A nanobody against a YebC/PmpR family regulator

The binder covers a patch of the target where a helix lies beside beta strands, presenting hydrophobic side chains bordered by charged ones. The target is a YebC/PmpR family DNA-binding transcriptional regulator from Gammaproteobacteria, possibly just one domain of it, and the binder is a 115-residue nanobody. All structures and outcomes here are computed predictions, untested by experiment.

Target sequence: NLGTDGSVAYMFEHKGQISFAPGVDEEALMDAALEAGADDVVVNDDGSIDVFTTFADFISVNEALAAAGFKGDEAEVTMIPSTTATLDLET

Starting nanobody: QVQLQESGGGLVQAGGSLRLSCAASGSISSFLFMTWYRQAPGKQREWVATMNNEGYTEYASSVEGRFTLSRDNAKNTVYLQMNSLKPEDTAVYYCNLFTRRDYYWGQGTQVTVSS

The two are predicted to dock like this:
């Protein structure tokens, strides 16, 4: 099965991303973010932390994190690889 | 410090159209997200649509194909065009501006769709 136009490019999803500088309490942030409905929390090699949300949940997750004492340094829209993406190739 | 004011709500028959505006008291060129929410009496706040600073948009499945976001940077205003309105679209519509660290809410504008 050969892919049609753009099949590889469709393996990404748009997410809201909230970034935290190194030095935050990683376990506490992760717990608060996931409880608030974040899709994922990634602790990077430098100690910074990225929280990913759907656009639908972005503001409510931000509100919940702020209430727990965590205010992100920056937010953006980001492209996240789909966990179910497979190249549609036949061999 | 930004103040937001929604307008354009009102009473409309099912199948009709309204255009909501969210006007900011200052420049919106620095916003990251402009989001519309709605809340019907006795219900939780529901996400409707989001536009980012580059013009990328996403819509709730319940409104996709009927609602369209747009903006006018010269007027510091974001618009929500609502077509093919249904009684279930009845709610107070709120805009939210997120500027990278802070977010601001408007007071809301009532939309009522009669059957």
């Amino acid at each position: 099965n050969l892919g049609t136009d753009g099949s590889v490019a469709y393996m990404f999803e748009h997410k809201g991303q909230i970034s935290f500088a190194p030095g935050v309490d990683e376990e506490a942030l992760m717990d608060a973010a996931l409880e608030a409905g974040a899709d994922d929390v990634v602790v990077n090699d430098d100690g910074s932390i990225d929280v990913f949300t759907t656009f639908a949940d972005f503001i409510s997750v931000n509100e919940a994190l702020a209430a727990a004492g965590f205010k992100g340094d920056e937010a953006e829209v980001t492209m996240i690889p789909s966990t179910t993406a497979t190249l549609d190739l036949e061999t | 410090q930004v103040q937001l004011q929604e307008s354009g709500g009102g009473l409309v028959q099912a199948g009709g159209s309204l255009r909501l505006s969210c006007a900011a008291s200052g420049s919106i060129s620095s916003f990251l997200f402009m989001t519309w929410y709605r809340q019907a009496p006795g219900k939780q706040r529901e996400w409707v649509a989001t536009m980012n600073n580059e013009g990328y948009t996403e819509y709730a499945s319940s409104v996709e194909g009927r609602f369209t976001l747009s903006r006018d940077n010269a007027k510091n205003t974001v618009y929500l065009q609502m077509n093919s309105l249904k009684p279930e679209d009845t709610a107070v519509y709120y805009c939210n501006l997120f500027t990278r660290r802070d977010y601001y809410w408007g007071q809301g504008t009532q939309v009522t769709v009669s059957s």

Numbering runs sequentially along each chain and follows no antibody scheme. Initially, the nanobody's framework and CDRs meet the target's helix around Phe55, Phe58, Ile59 and Glu63, and its strands at His14 and Ala75 to Val77. Each trial makes one nanobody mutation in the parent, the best design so far, which changes only where stated.

Trial 1 is Thr50Ile, and predicted binding is weaker than in the parent. Thr50, in CDR2, rests against the target's Phe55. Isoleucine is bulkier and lacks the hydroxyl, but the variant has no reliable modelled position on the target, so the cause is unclear.

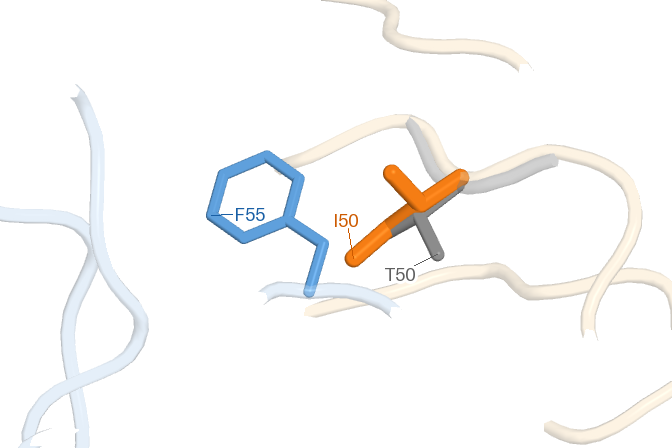
Thr50Ile overlaid on the parent's pose near target Phe55, with the old side chain gray, the new one orange and target residues blue. Each close-up shows one of several predicted models, with close polar atoms joined by dashes; the text counts only contacts that most of the models share.

Following Arg101Ser in trial 2, the nanobody is predicted to bind about as strongly as before. This CDR3 arginine only grazes the target's Asp73, whereas serine touches Lys71. The nanobody's Phe33 also gains target Glu76, and Phe98 gains Asn62. In this parent, the arginine appears to contribute little.

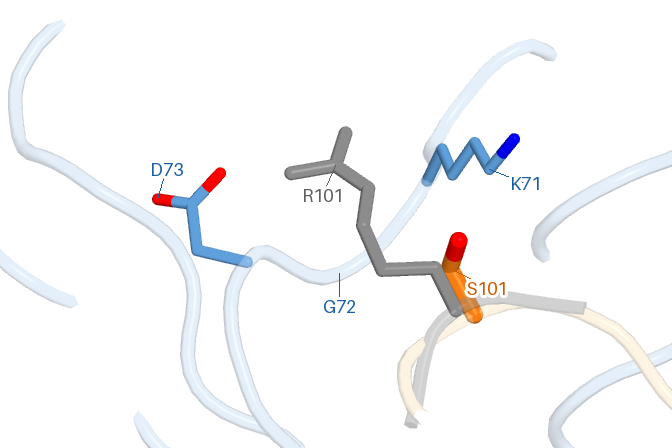
Arg101Ser with target Lys71, Gly72 and Asp73.

In trial 3, Phe98Ile likely makes the binder neither tighter nor looser. Phenylalanine at this CDR3 position touches the target's Phe58 and Ala75, while isoleucine touches Phe58 and Ile59. One hydrophobic contact seems to substitute for another.

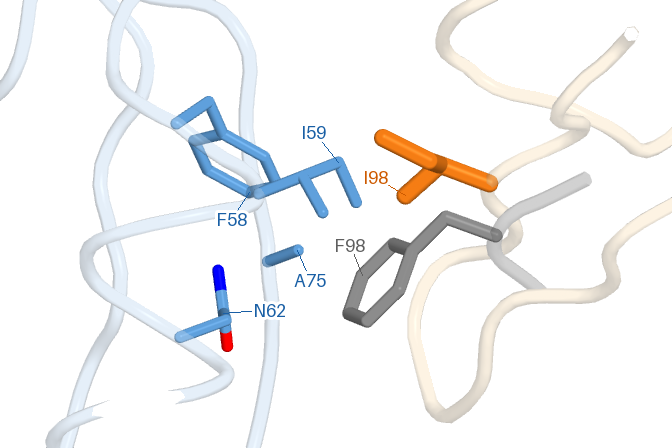
Phe98Ile with target Phe58, Ile59, Asn62 and Ala75.

As for Thr50Asp in trial 4, predicted binding ends up worse. The model cannot place this variant with confidence, leaving no contacts to compare. Burying a carboxylate beside the target's Phe55 could be costly, although charge cannot explain the isoleucine result.

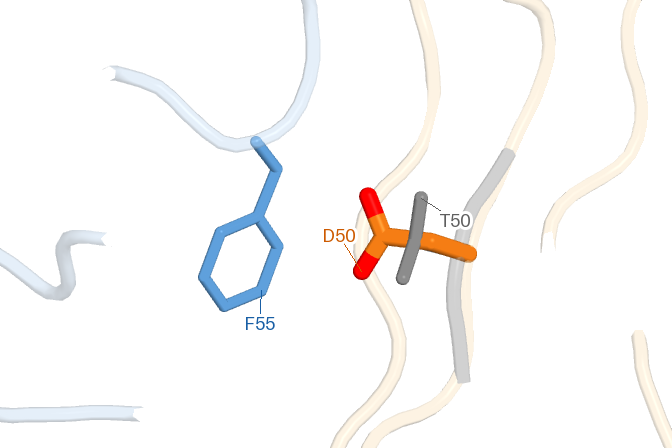
Thr50Asp overlaid on the parent's pose near target Phe55.

Trial 5 tests Asn52Ile, and the modelled nanobody associates far more readily than the parent. Asparagine at this CDR2 position touches only the target's Val77, while isoleucine reaches both Val77 and Phe55. A branched hydrocarbon probably suits these nonpolar neighbors better than an amide, which must shed water to fit between them. This variant becomes the parent.

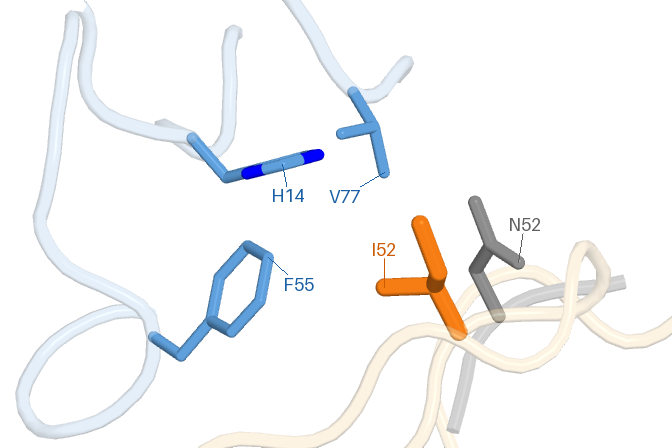
Asn52Ile with target His14, Phe55 and Val77.

With Arg100His in place for trial 6, the nanobody is expected to bind better. In the current parent, this CDR3 arginine hardly reaches the target's Ala75. Histidine forms a backbone-to-backbone hydrogen bond with it, and neighboring Arg101 gains a hydrogen bond to the backbone of target Gly72. The benefit may therefore come from how the loop settles against the strand. The mutation is carried forward alongside Ile52.

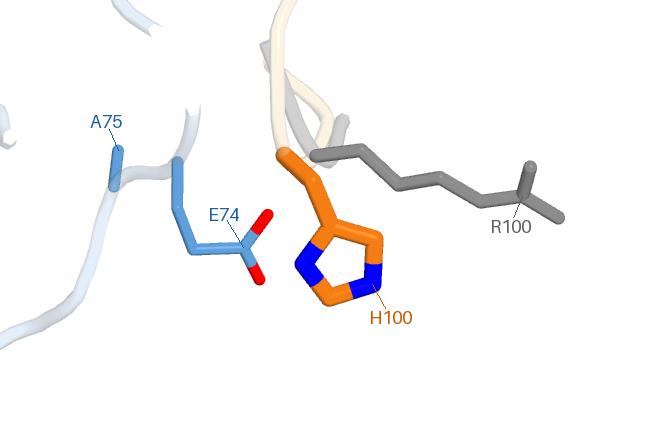
Arg100His with target Glu74 and Ala75.

In trial 7, the Thr50Asn variant has a much weaker predicted association than the parent. Asparagine still touches the target's Phe55, but the nanobody's Arg101 loses a backbone hydrogen bond to target Lys71, and Tyr103 loses Ile59. These distant losses suggest that a misfit at position 50 shifts the wider interface.

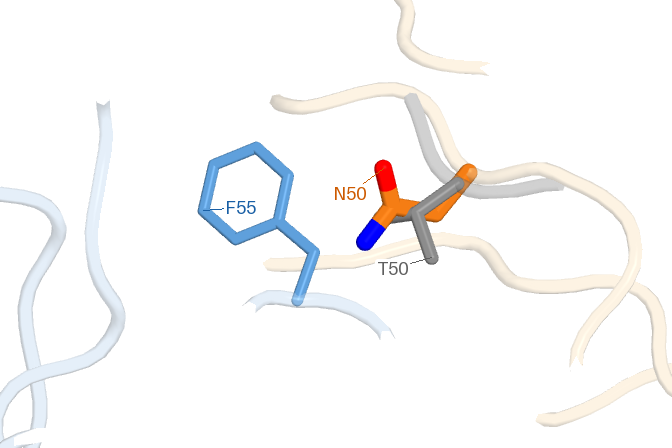
Asn at position 50, from Thr50Asn, with target Phe55.

Following Thr50Ile in trial 8, now on the parent carrying Ile52 and His100, modelled binding is much weaker. Contact with target Phe55 persists, and His100 and Arg101 gain hydrogen bonds to the target backbone at Ala75 and Asp73, respectively. However, Phe98 loses target Ile59 and framework Trp105 loses its hydrogen bond to Glu63. The gains apparently do not offset a poorer fit on the helix.

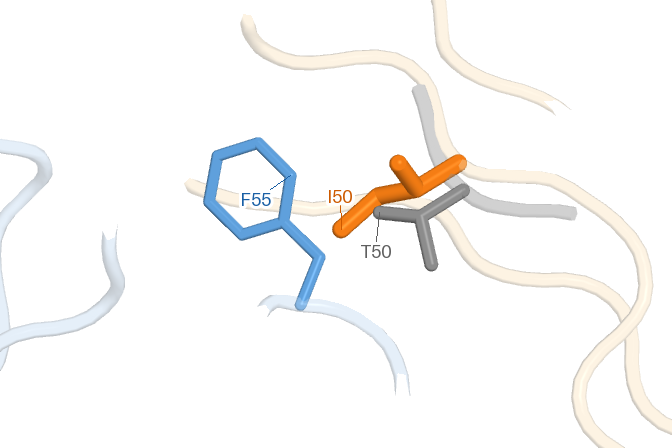
Thr50Ile in the Ile52/His100 background, with target Phe55.

In trial 9, Thr50Tyr likely makes a much looser binder. Threonine's contact with target Phe55 gives way to an uncertain binding arrangement. With hydrophobic, acidic, amide and aromatic replacements all faring worse, the site seems to need threonine's compact shape, and perhaps its hydroxyl.

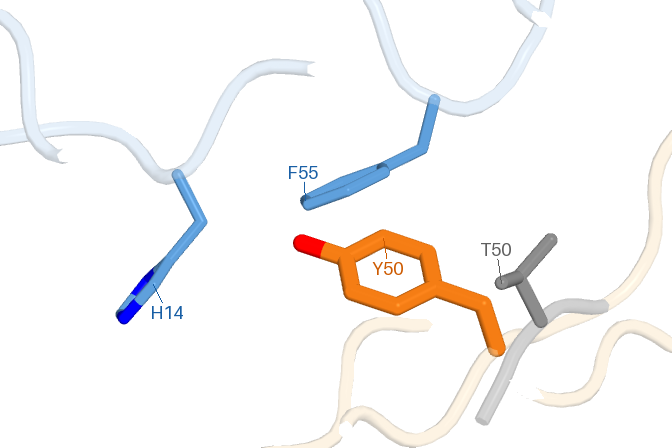
Thr50Tyr with target His14 and Phe55.

As for Leu32Met in trial 10, the nanobody is predicted to bind worse. Leucine in CDR1 lies across the target's Ala75, Glu76 and Val77, but methionine keeps only Glu76. The branched side chain probably covers this strand better than a slender, flexible one.

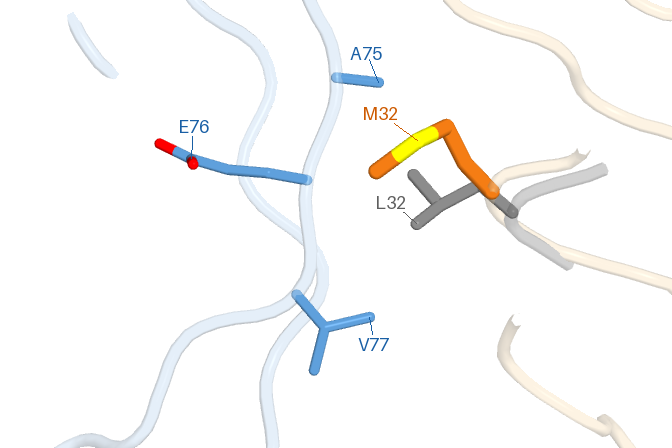
Leu32Met with target Ala75, Glu76 and Val77.

Trial 11 tests Asn96Lys, and the modelled complex forms far less readily. At the base of CDR3, lysine retains asparagine's contact with target Ile59 and adds a salt bridge to Glu63. Framework Arg45 gains Ile59 and His100 gains a hydrogen bond to the Ala75 backbone. However, Phe98 loses target Asn62 and Ala75, and Arg101 loses its backbone bond to Lys71. Accommodating the long, charged side chain seems to cost more than the salt bridge returns.

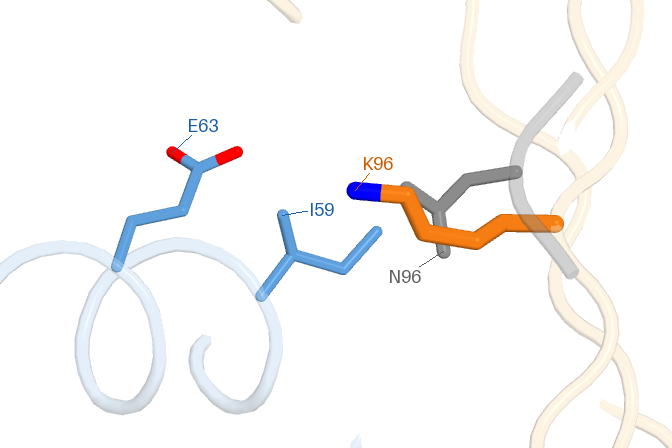
Asn96Lys with target Ile59 and Glu63.

With Asp102Gly in place for trial 12, expected binding is far worse. This CDR3 aspartate forms a salt bridge with the target's Lys71, while glycine makes no lasting contact. His100 also loses its backbone pairing with target Ala75, and Leu32 loses Glu76 and Val77. Removing the charge and adding flexibility may both unsettle the loop.

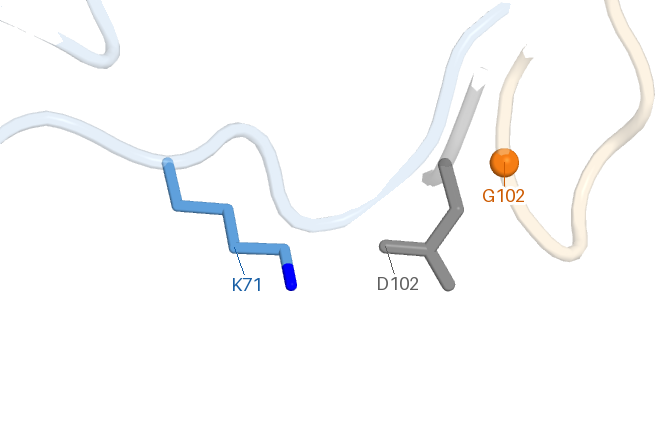
Asp102Gly with target Lys71.

In trial 13, the Asn96Val variant is predicted to bind about as strongly as the parent. Valine, similar in size to asparagine, still touches target Ile59. Elsewhere, Ile52 gains target His14, Tyr103 gains Asn62 and His100 gains a hydrogen bond to the Ala75 backbone, while Trp47 and Tyr56 lose Phe55 and Phe98 loses Asn62. These shifts appear to cancel.

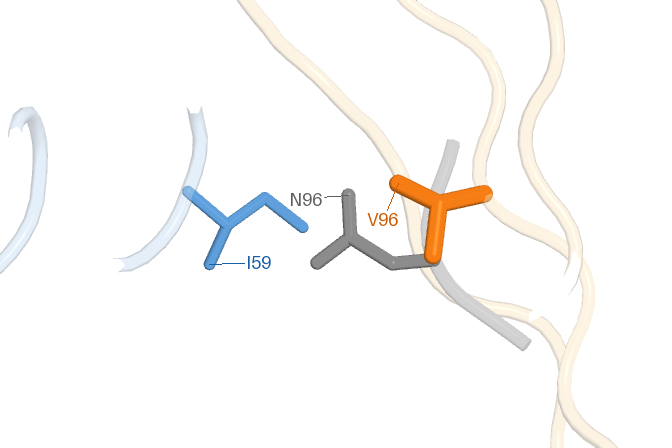
Asn96Val with target Ile59.

Following Tyr56Pro in trial 14, computed binding is much weaker. The CDR2 tyrosine spans the target's His14 and Phe55, whereas proline reaches only His14. Losing the ring's cover over Phe55 is a likely cause, and proline may also constrain the backbone.

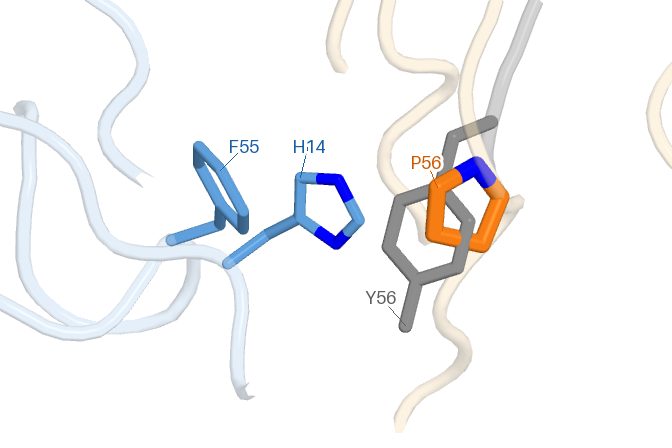
Tyr56Pro with target His14 and Phe55.

In trial 15, Tyr56Arg likely makes the binder much looser than the parent. Arginine touches target His14 and hydrogen-bonds to it, but misses Phe55, and Arg101 loses its backbone bond to Lys71. Both replacements at position 56 give up Phe55, suggesting that this aromatic contact matters more than a polar bond to His14.

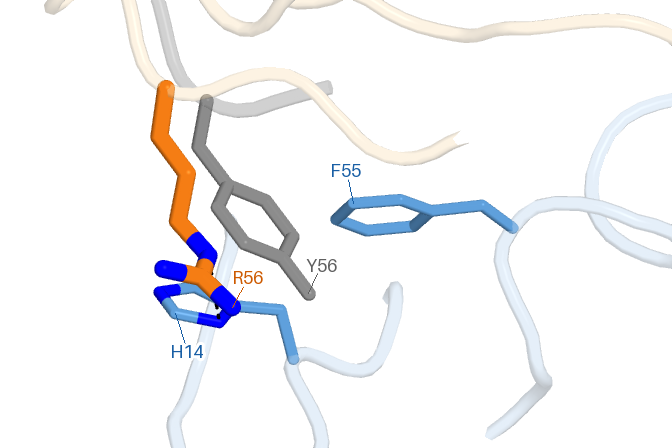
Tyr56Arg with target His14 and Phe55.

As for Arg101Gly in trial 16, predicted binding ends up far worse. In this parent, arginine lies against the target's Lys71 and Asp73, with backbone-mediated hydrogen bonds to Lys71 and Gly72. Glycine keeps no stable contact, and the His100 pairing with target Ala75 and the Trp105 bond to Glu63 disappear. Serine may have been tolerated earlier because the arginine was less engaged then, or because serine leaves the loop less flexible than glycine does.

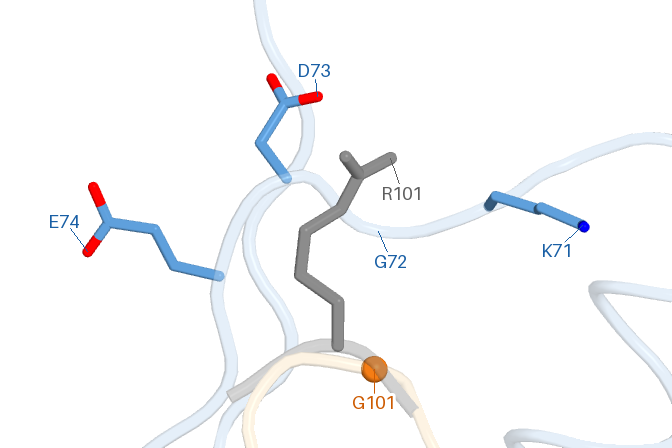
Arg101Gly with target Lys71, Gly72, Asp73 and Glu74.

Trial 17 tests Tyr103Trp, and the modelled nanobody associates more readily than the parent. Tyrosine at this CDR3 position touches the target's Ile59 and Glu63, and tryptophan extends the contact to Asn62 and Ala66. Broader coverage of the helix appears to outweigh the loss of Arg101's backbone bond to Lys71. This variant becomes the parent.

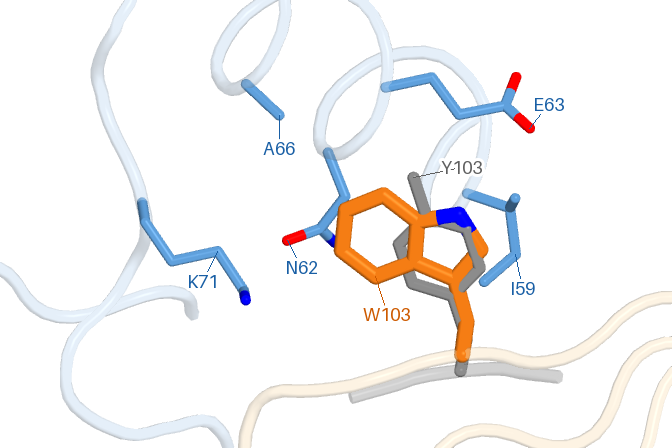
Tyr103Trp with target Ile59, Asn62, Glu63, Ala66 and Lys71.

With Asn96Leu in place for trial 18, the nanobody is expected to bind worse. Leucine keeps the contact with target Ile59 and His100 gains a hydrogen bond to the Ala75 backbone, but Phe98 loses Asn62, and Arg101 loses Asp73 and its bond to Gly72. Given the lysine and valine results, position 96 seems to have room only for a compact side chain.

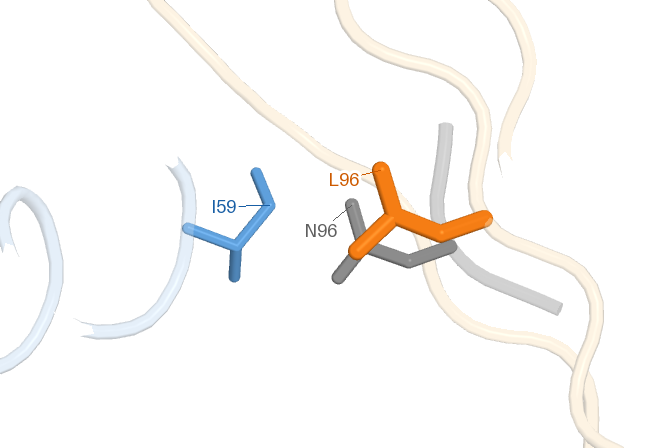
Asn96Leu with target Ile59.

The best design overall carries Asn52Ile, Arg100His and Tyr103Trp. It has a confidently modelled interface and is predicted to bind far better than the starting nanobody.

Final sequence: QVQLQESGGGLVQAGGSLRLSCAASGSISSFLFMTWYRQAPGKQREWVATMINEGYTEYASSVEGRFTLSRDNAKNTVYLQMNSLKPEDTAVYYCNLFTHRDWYWGQGTQVTVSS

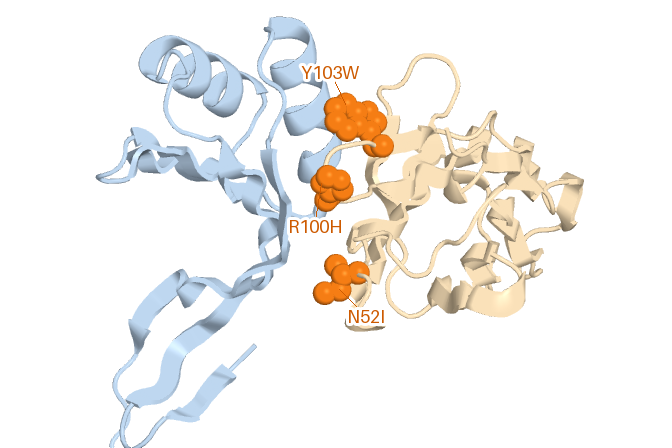
The whole final complex, with the target pale blue, the binder pale orange and side chains that differ from the start as orange spheres.

The predictions favor a binder that covers the target's Phe55 and Val77 closely, using hydrophobic isoleucine at binder position 52, aromatic tyrosine at 56, compact threonine at 50 and branched leucine at 32. Along the target's helix, from Phe58 to Ala66, they favor a broad tryptophan at binder position 103, a hydrophobic residue at 98 and a small one at 96. The nanobody's Phe33, Tyr37, Trp47, Arg45 and Trp105 also contribute contacts but are never varied.

At the target's Lys71 to Ala75 edge, the predictions favor histidine at binder position 100, paired through its backbone, arginine at 101 and an acidic residue at 102 facing Lys71. They disfavor glycine at 101 or 102, larger side chains at 96, loss of the ring at 56 and every tested replacement of Thr50. A new salt bridge or hydrogen bond does not appear to pay when it displaces the surrounding contacts.